Interviewer: A phenylalanine on a loop, amid hydrophobic and charged patches, marks this site on the ASCH domain-containing protein from Leeia.

The target sequence is: MSLISRLFKRTPPDFAVGQVWTYRHRAGEPGSTLQICQIDQDARLGRIFHIGVQRVRIPTPGGGLCENMPHLPVSLETLQQSVTAWQRDAPVPDDYREGYQIWRDAFDRGEAGIFTIPVADILDVTARMAEQGQPA

The starting minibinder is: GQATGFQLVAFGINGYNFYVLVDTSKSPEEIREDIERMLKPYMEKLSPEERESVERQIDNFLERLQQ

Co-folded model of the target and the binder:
């Protein structure tokens, strides 16, 4: 690594449970943040970050609006490509645990994975699938 | 207990994962209808065995929510 590379390269963030971060959010979601709720260590995938995402705006099949995604399982790469600034540490709410357990059961059966794309892209994919489910 | 908020739920098909956004505050029947509507384009391309697997995964998810 050259001296010039060191001068322009930021040290990767050291992610920890409780941290609230701003991130490269979608244009329609000003003030959206993510919180690291739990970190698992997987023998194959390495660290798995279970995050909640607040102040999102995803239309739902029933005509409602999702404003909080309590659980997303993401990679380190997803966080590194997404986060912009640490905001604060906060107590982790219990609302992520239901989604976590559903994901954990499926993951242990080989029926779920983790996301490796930026959070904004995860939300775009989610919104497109929700649009397919809209009643006629 | 009454679930609050939206959950991203995974369904596995032949090594691929499909993620759907579920409003867990709804009744189990309403949740099933929402999931089936979101998955319909993909289900139409599946074999009978693959459809049955997805239906079992939906059943398992709904059973879990009621615990």
């Amino acid at each position: 690594m050259s001296l010039i590379s060191r001068l322009f390269k930021r040290t990767p963030p050291d992610f920890a449970v409780g941290q609230v971060w701003t991130y490269r959010h979608r244009a329609g979601e000003p003030g959206s943040t993510l919180q690291i709720c739990q970190i698992d260590q997987d023998a194959r995938l390495g660290r798995i970050f279970h995050i909640g995402v607040q102040r999102v705006r995803i239309p739902t099949p029933g005509g409602g609006l999702c404003e909080n995604m309590p659980h997303l399982p993401v990679s380190l790469e997803t966080l590194q490509q997404s986060v912009t600034a640490w905001q604060r540490d906060a107590p982790v709410p219990d609302d992520y645990r239901e989604g976590y357990q559903i994901w954990r059961d499926a993951f242990d059966r080989g029926e779920a994975g983790i996301f490796t794309i930026p959070v904004a892209d995860i939300l775009d994919v989610t919104a497109r699938m929700a649009e397919q489910g809209q009643p006629a | 207990g009454q679930a609050t908020g939206f959950q991203l739920v995974a369904f596995g098909i032949n090594g691929y994962n499909f993620y759907v956004l579920v409003d867990t505050s709804k009744s189990p029947e309403e949740i099933r209808e929402d999931i089936e509507r979101m998955l319909k384009p993909y289900m139409e391309k599946l074999s009978p065995e693959e459809r049955e697997s997805v239906e079992r995964q939906i059943d398992n998810f709904l059973e879990r929510l009621q615990q």

How should we read its mutants?

Designer: The structures are computed, so every effect on binding is a prediction rather than a measurement. Each mutant is compared with the reference, the best design so far.

Interviewer: What does G12A do?

Designer: It is favored by the calculation and becomes the reference. Gly12, in the binder's first strand, only grazes target Glu111, whereas alanine rests against it. The methyl group may fill a gap and steady the strand, apparently outweighing a lost hydrogen bond from binder Asn17 to the backbone of target Ala112.

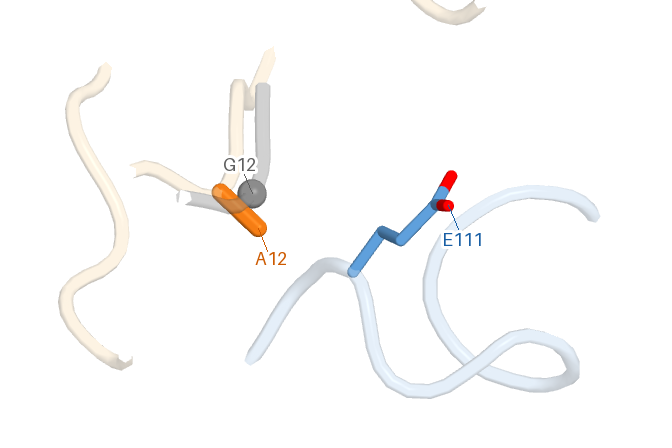
G12A beside target Glu111, with the old residue gray, the new one orange and the target blue. These views use one predicted model apiece and draw its polar contacts as dashes; a bond that most other predictions lack is treated as absent in the text.

Interviewer: And N60R, in the second helix?

Designer: The modelled interaction gets stronger, so the mutation stays. Binder Asn60 hardly reaches target Arg109. Arginine lies against it and forms a salt bridge with target Glu111, which plausibly offsets bringing like charges together.

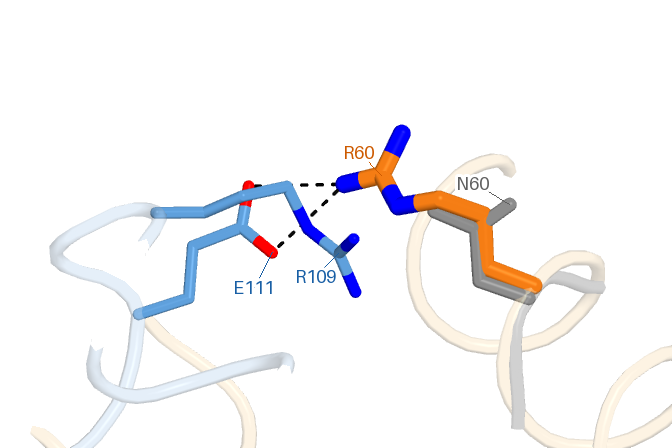
N60R with target Arg109 and Glu111.

Interviewer: What about P41K, in the first helix?

Designer: The score is about level, and the reference stands. Lysine turns proline's marginal contact with target Gln132 into a hydrogen bond. Such a bond may gain little when water competes for both partners.

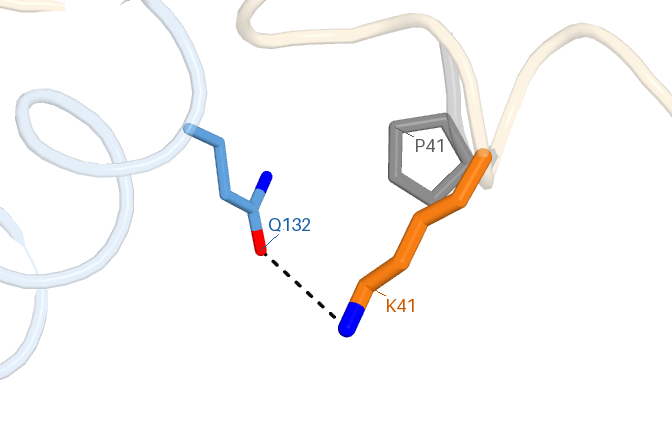
P41K beside target Gln132.

Interviewer: How does D34R fare in that helix?

Designer: It is strongly disfavored by the calculation and is dropped. Binder Asp34 sits against target Pro61, but the mutant has no reliable predicted placement, so its contacts cannot tell us why.

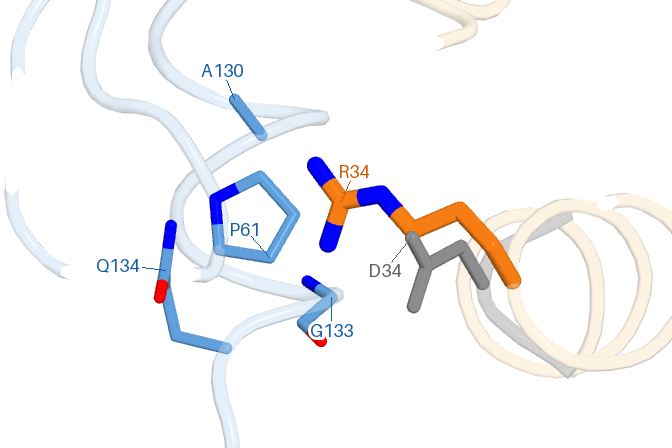
D34R with target Pro61, Ala130, Gly133 and Gln134.

Interviewer: What happens with Y19W, in the second strand?

Designer: This mutant is far superior by the score and becomes the reference. Binder Tyr19 touches target Phe115, the loop phenylalanine, and hydrogen-bonds to the backbone of target Gly113. Tryptophan gives up that bond but contacts both residues and reaches target Pro73 and Trp103. Its broader ring probably covers this hydrophobic patch better. Binder Asn17 also gains hydrogen bonds to the target backbone at Glu111 and Gly113.

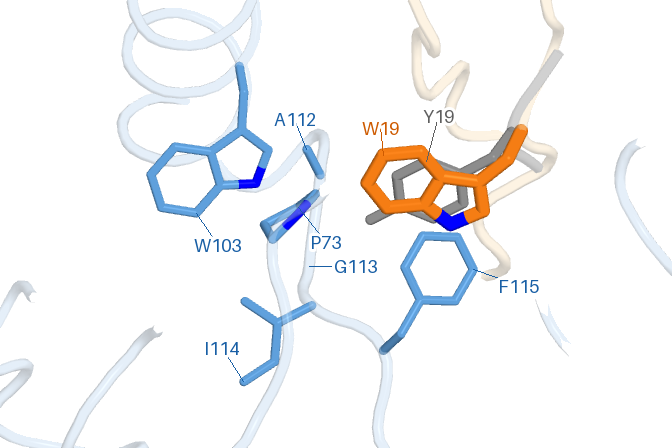
Y19W among target Pro73, Trp103, Gly113 and Phe115.

Interviewer: And F11Y, in the first strand?

Designer: It is far inferior by the score, so phenylalanine stays. Binder Phe11 only brushes target Glu111, yet adding a hydroxyl leaves the complex uncertain. That faint contact doesn't explain the loss.

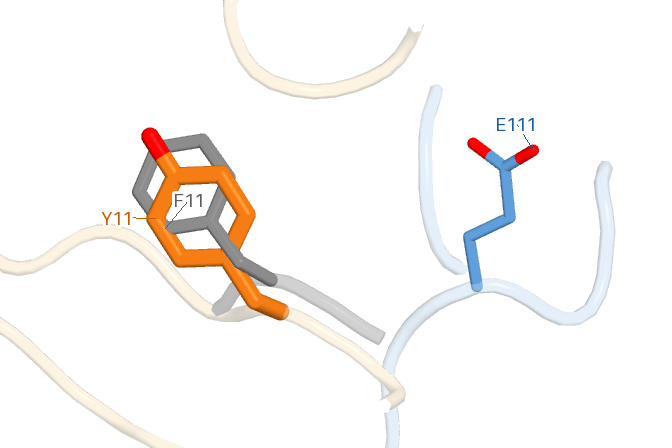
F11Y near target Glu111.

Interviewer: What does F18I change?

Designer: The calculation has no real preference, and the reference keeps Phe18. Either side chain on the binder's second strand meets target Met129, suggesting that this hydrophobic contact doesn't require a ring.

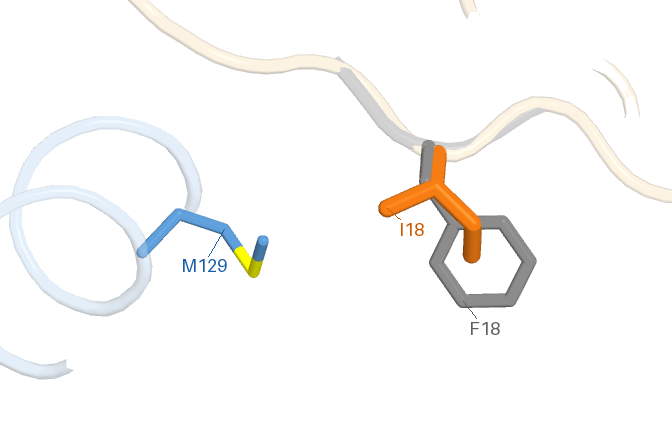
F18I beside target Met129.

Interviewer: What about Q57H?

Designer: The modelled interaction gets much weaker, and the mutation is discarded. Gln57, in the binder's second helix, lies against target Glu111. Histidine is more rigid and may not fit the same way, though no dependable arrangement emerges to check that.

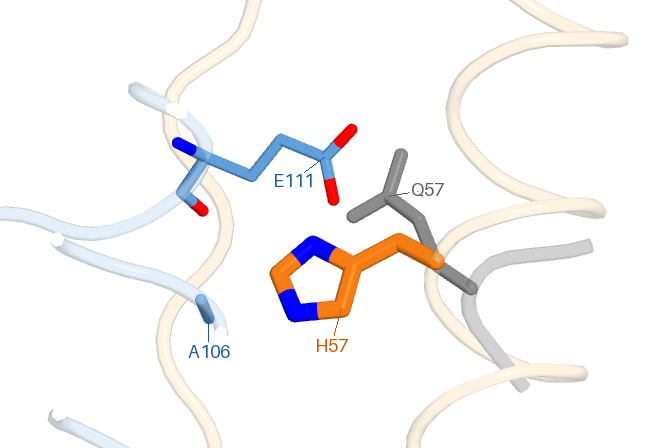
Q57H with target Ala106 and Glu111.

Interviewer: Back in the first helix, how does D34V do?

Designer: The calculation heavily disfavors it, so binder Asp34 remains. Valine might seem a natural partner for target Pro61, but the binder cannot be placed with confidence. Since arginine also fares badly, aspartate's negative charge or short polar shape may matter.

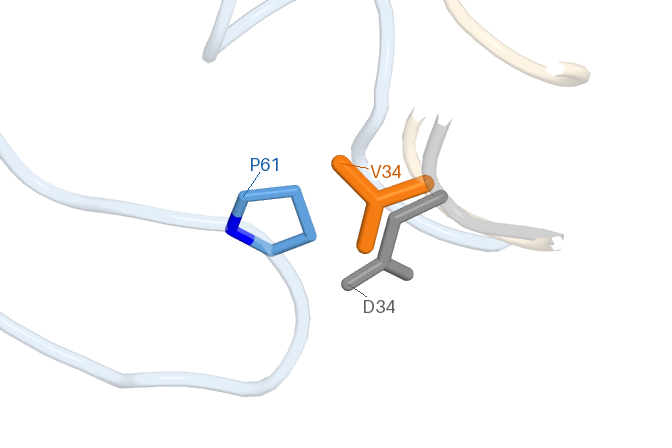
D34V laid onto the earlier design's pose, beside target Pro61.

Interviewer: What comes of A10G+F11L+R64S?

Designer: The combination is far inferior by the score, and none of it is kept. In the reference, binder Ala10 touches target Ala112, binder Phe11 skims target Glu111, and binder Arg64, in the second helix, meets target Ile102 and forms a salt bridge with target Asp105. Smaller residues could forfeit these contacts, but the mutant's geometry is uncertain and no single mutation can be blamed.

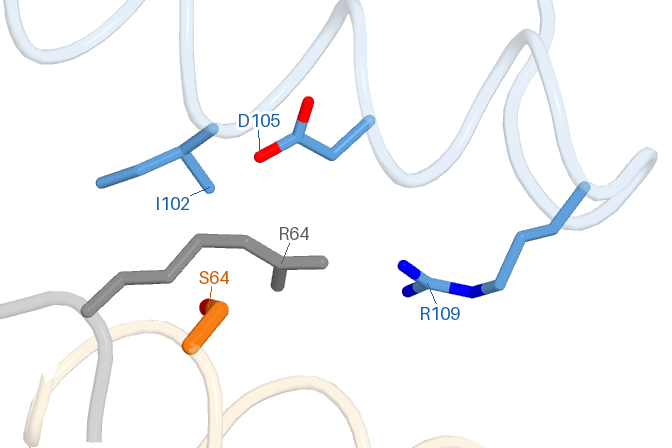
R64S with target Ile102, Asp105 and Arg109.

Interviewer: And L21K, in the second strand?

Designer: It makes the modelled interaction much weaker and is set aside. Binder Leu21 nestles among target Ile58, Cys66 and Thr126. Lysine yields no trustworthy pose, probably because burying a charge in this largely nonpolar patch is costly.

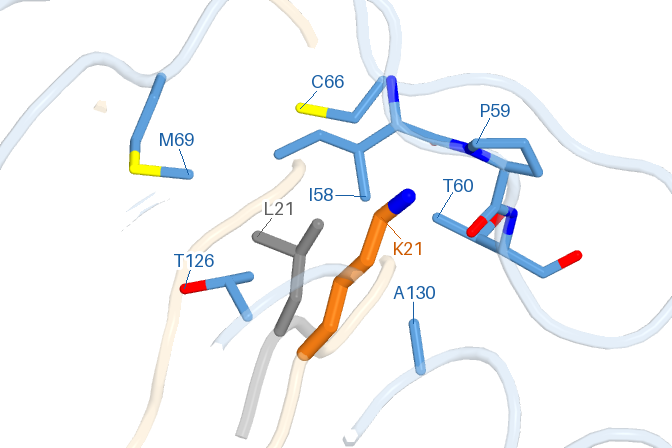
L21K laid onto the earlier design's pose, among target Ile58, Cys66, Met69 and Thr126.

Interviewer: How about Y16E+N17E+F61Y?

Designer: Together they are favored by the calculation and give the new reference. In the binder's second strand, position 16 has no consistent target contact before or after. Binder Glu17 keeps asparagine's contact with target Ala112 and its bond to the target backbone at Gly113, but loses the one at Glu111. In the binder's second helix, Tyr61 leans on target Ile102 as phenylalanine does. Meanwhile, binder Gln7 moves its hydrogen bond from the backbone of target Gly99 to target Glu98. These contacts don't clearly explain the gain, which belongs to the whole set.

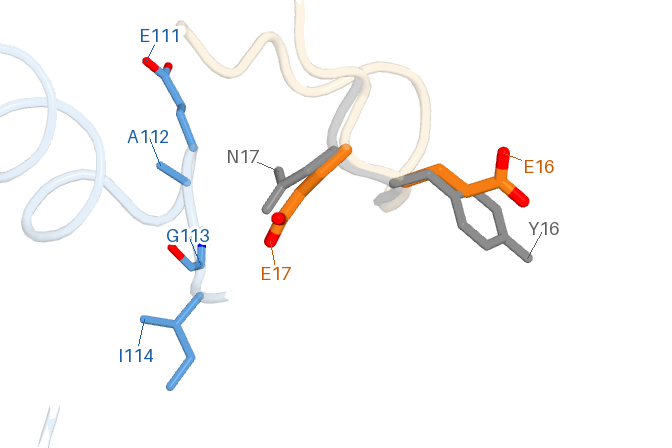
Y16E+N17E with target Glu111, Ala112, Gly113 and Ile114.

Interviewer: What does E17Y do from there?

Designer: The modelled interaction is essentially unchanged, so binder Glu17 stays. Tyrosine lies along target Glu111, Ala112 and Gly113, and bonds to the target backbone at Gly110 instead of Gly113. That looks like an even trade.

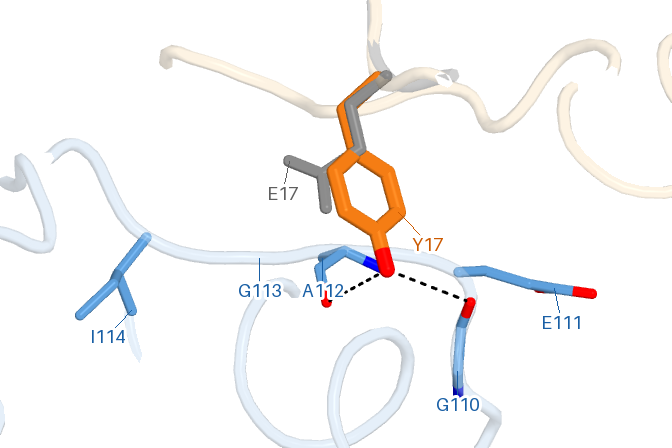
E17Y along target Gly110, Glu111, Ala112 and Gly113.

Interviewer: And K26W, in a binder loop?

Designer: By the score it is far inferior, and lysine is retained. Binder Lys26 hydrogen-bonds to the backbone of target Pro61, while tryptophan instead rests on target Gly62. Added bulk seems a poor substitute for that polar anchor.

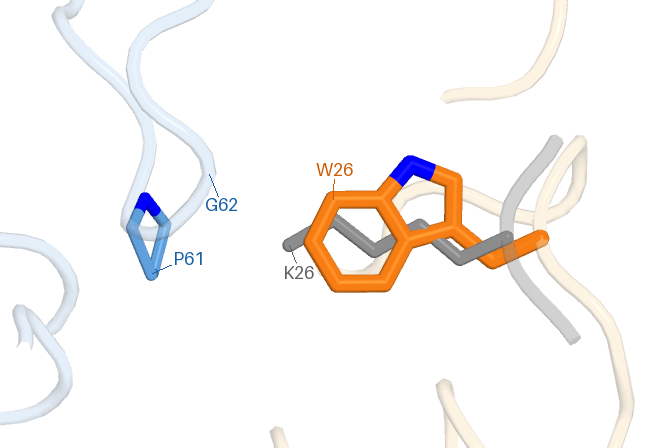
K26W beside target Pro61 and Gly62.

Interviewer: What happens with F11K?

Designer: It is sharply disfavored by the calculation and is not kept. Lysine, like phenylalanine, scarcely meets target Glu111, but the binder shifts and its Phe6 loses contact with target Thr60, Leu65 and Cys66. Taken with the tyrosine mutant, this suggests that the purely nonpolar ring of Phe11 supports the binder's own structure.

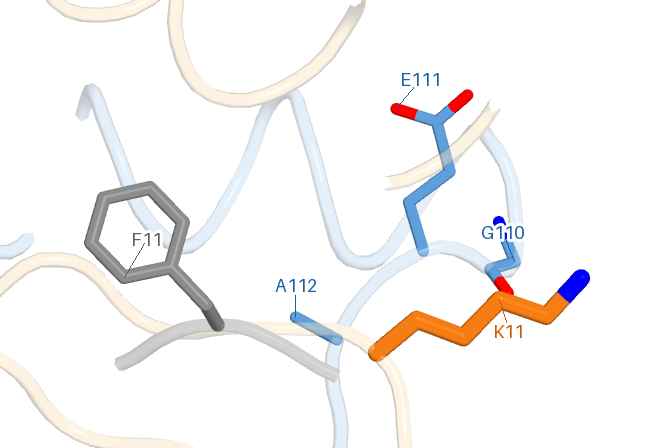
F11K with the old binder laid onto the new pose, near target Gly110, Glu111 and Ala112.

Interviewer: What about L21I?

Designer: It roughly ties with the reference, which keeps leucine. Isoleucine preserves the contacts with target Ile58, Cys66 and Thr126 and adds target Thr60, Met69 and Ala130. However, binder Trp19 loses target Trp103, and binder Met38 loses target Pro61, so gains and losses may cancel.

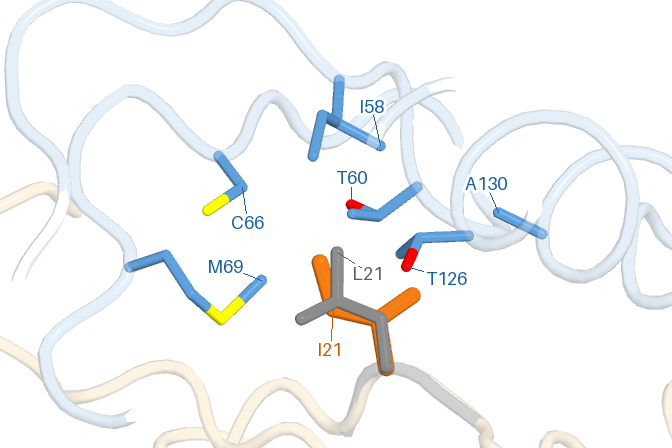
L21I among target Ile58, Thr60, Cys66, Met69, Thr126 and Ala130.

Interviewer: Which design is best overall?

Designer: The one carrying G12A+Y16E+N17E+Y19W+N60R+F61Y. It is far superior to the start by the score, and its interface is confidently predicted.

Its sequence is: GQATGFQLVAFAINGEEFWVLVDTSKSPEEIREDIERMLKPYMEKLSPEERESVERQIDRYLERLQQ

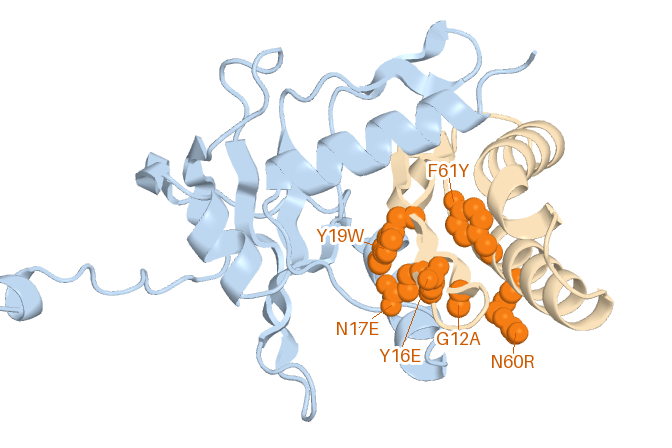
The final complex, with the target pale blue, the binder pale orange and side chains that differ from the start as orange spheres.

Interviewer: So what does this target want from a binder?

Designer: The predictions favor a hydrophobic face on the binder's strands. That means tryptophan at 19 against target Pro73, Trp103 and Phe115, leucine or isoleucine at 21 against target Ile58 and Cys66, and phenylalanine or isoleucine at 18 against target Met129. Binder Phe6, Leu8 and Met38 extend the nonpolar contact, though no mutant probes them.

Near target Arg109 and Glu111, the predictions prefer binder Ala12 and Arg60, although the latter's salt bridge is absent from the final model. Binder Glu16, Glu17 and Tyr61 are supported only as a group.

They also favor keeping the binder's Phe11, Lys26, Asp34 and Gln57, and possibly Arg64 opposite target Asp105. They argue against putting lysine in the hydrophobic patch, trading the loop's hydrogen bond for bulk, or assuming that a residue with little target contact is free to change.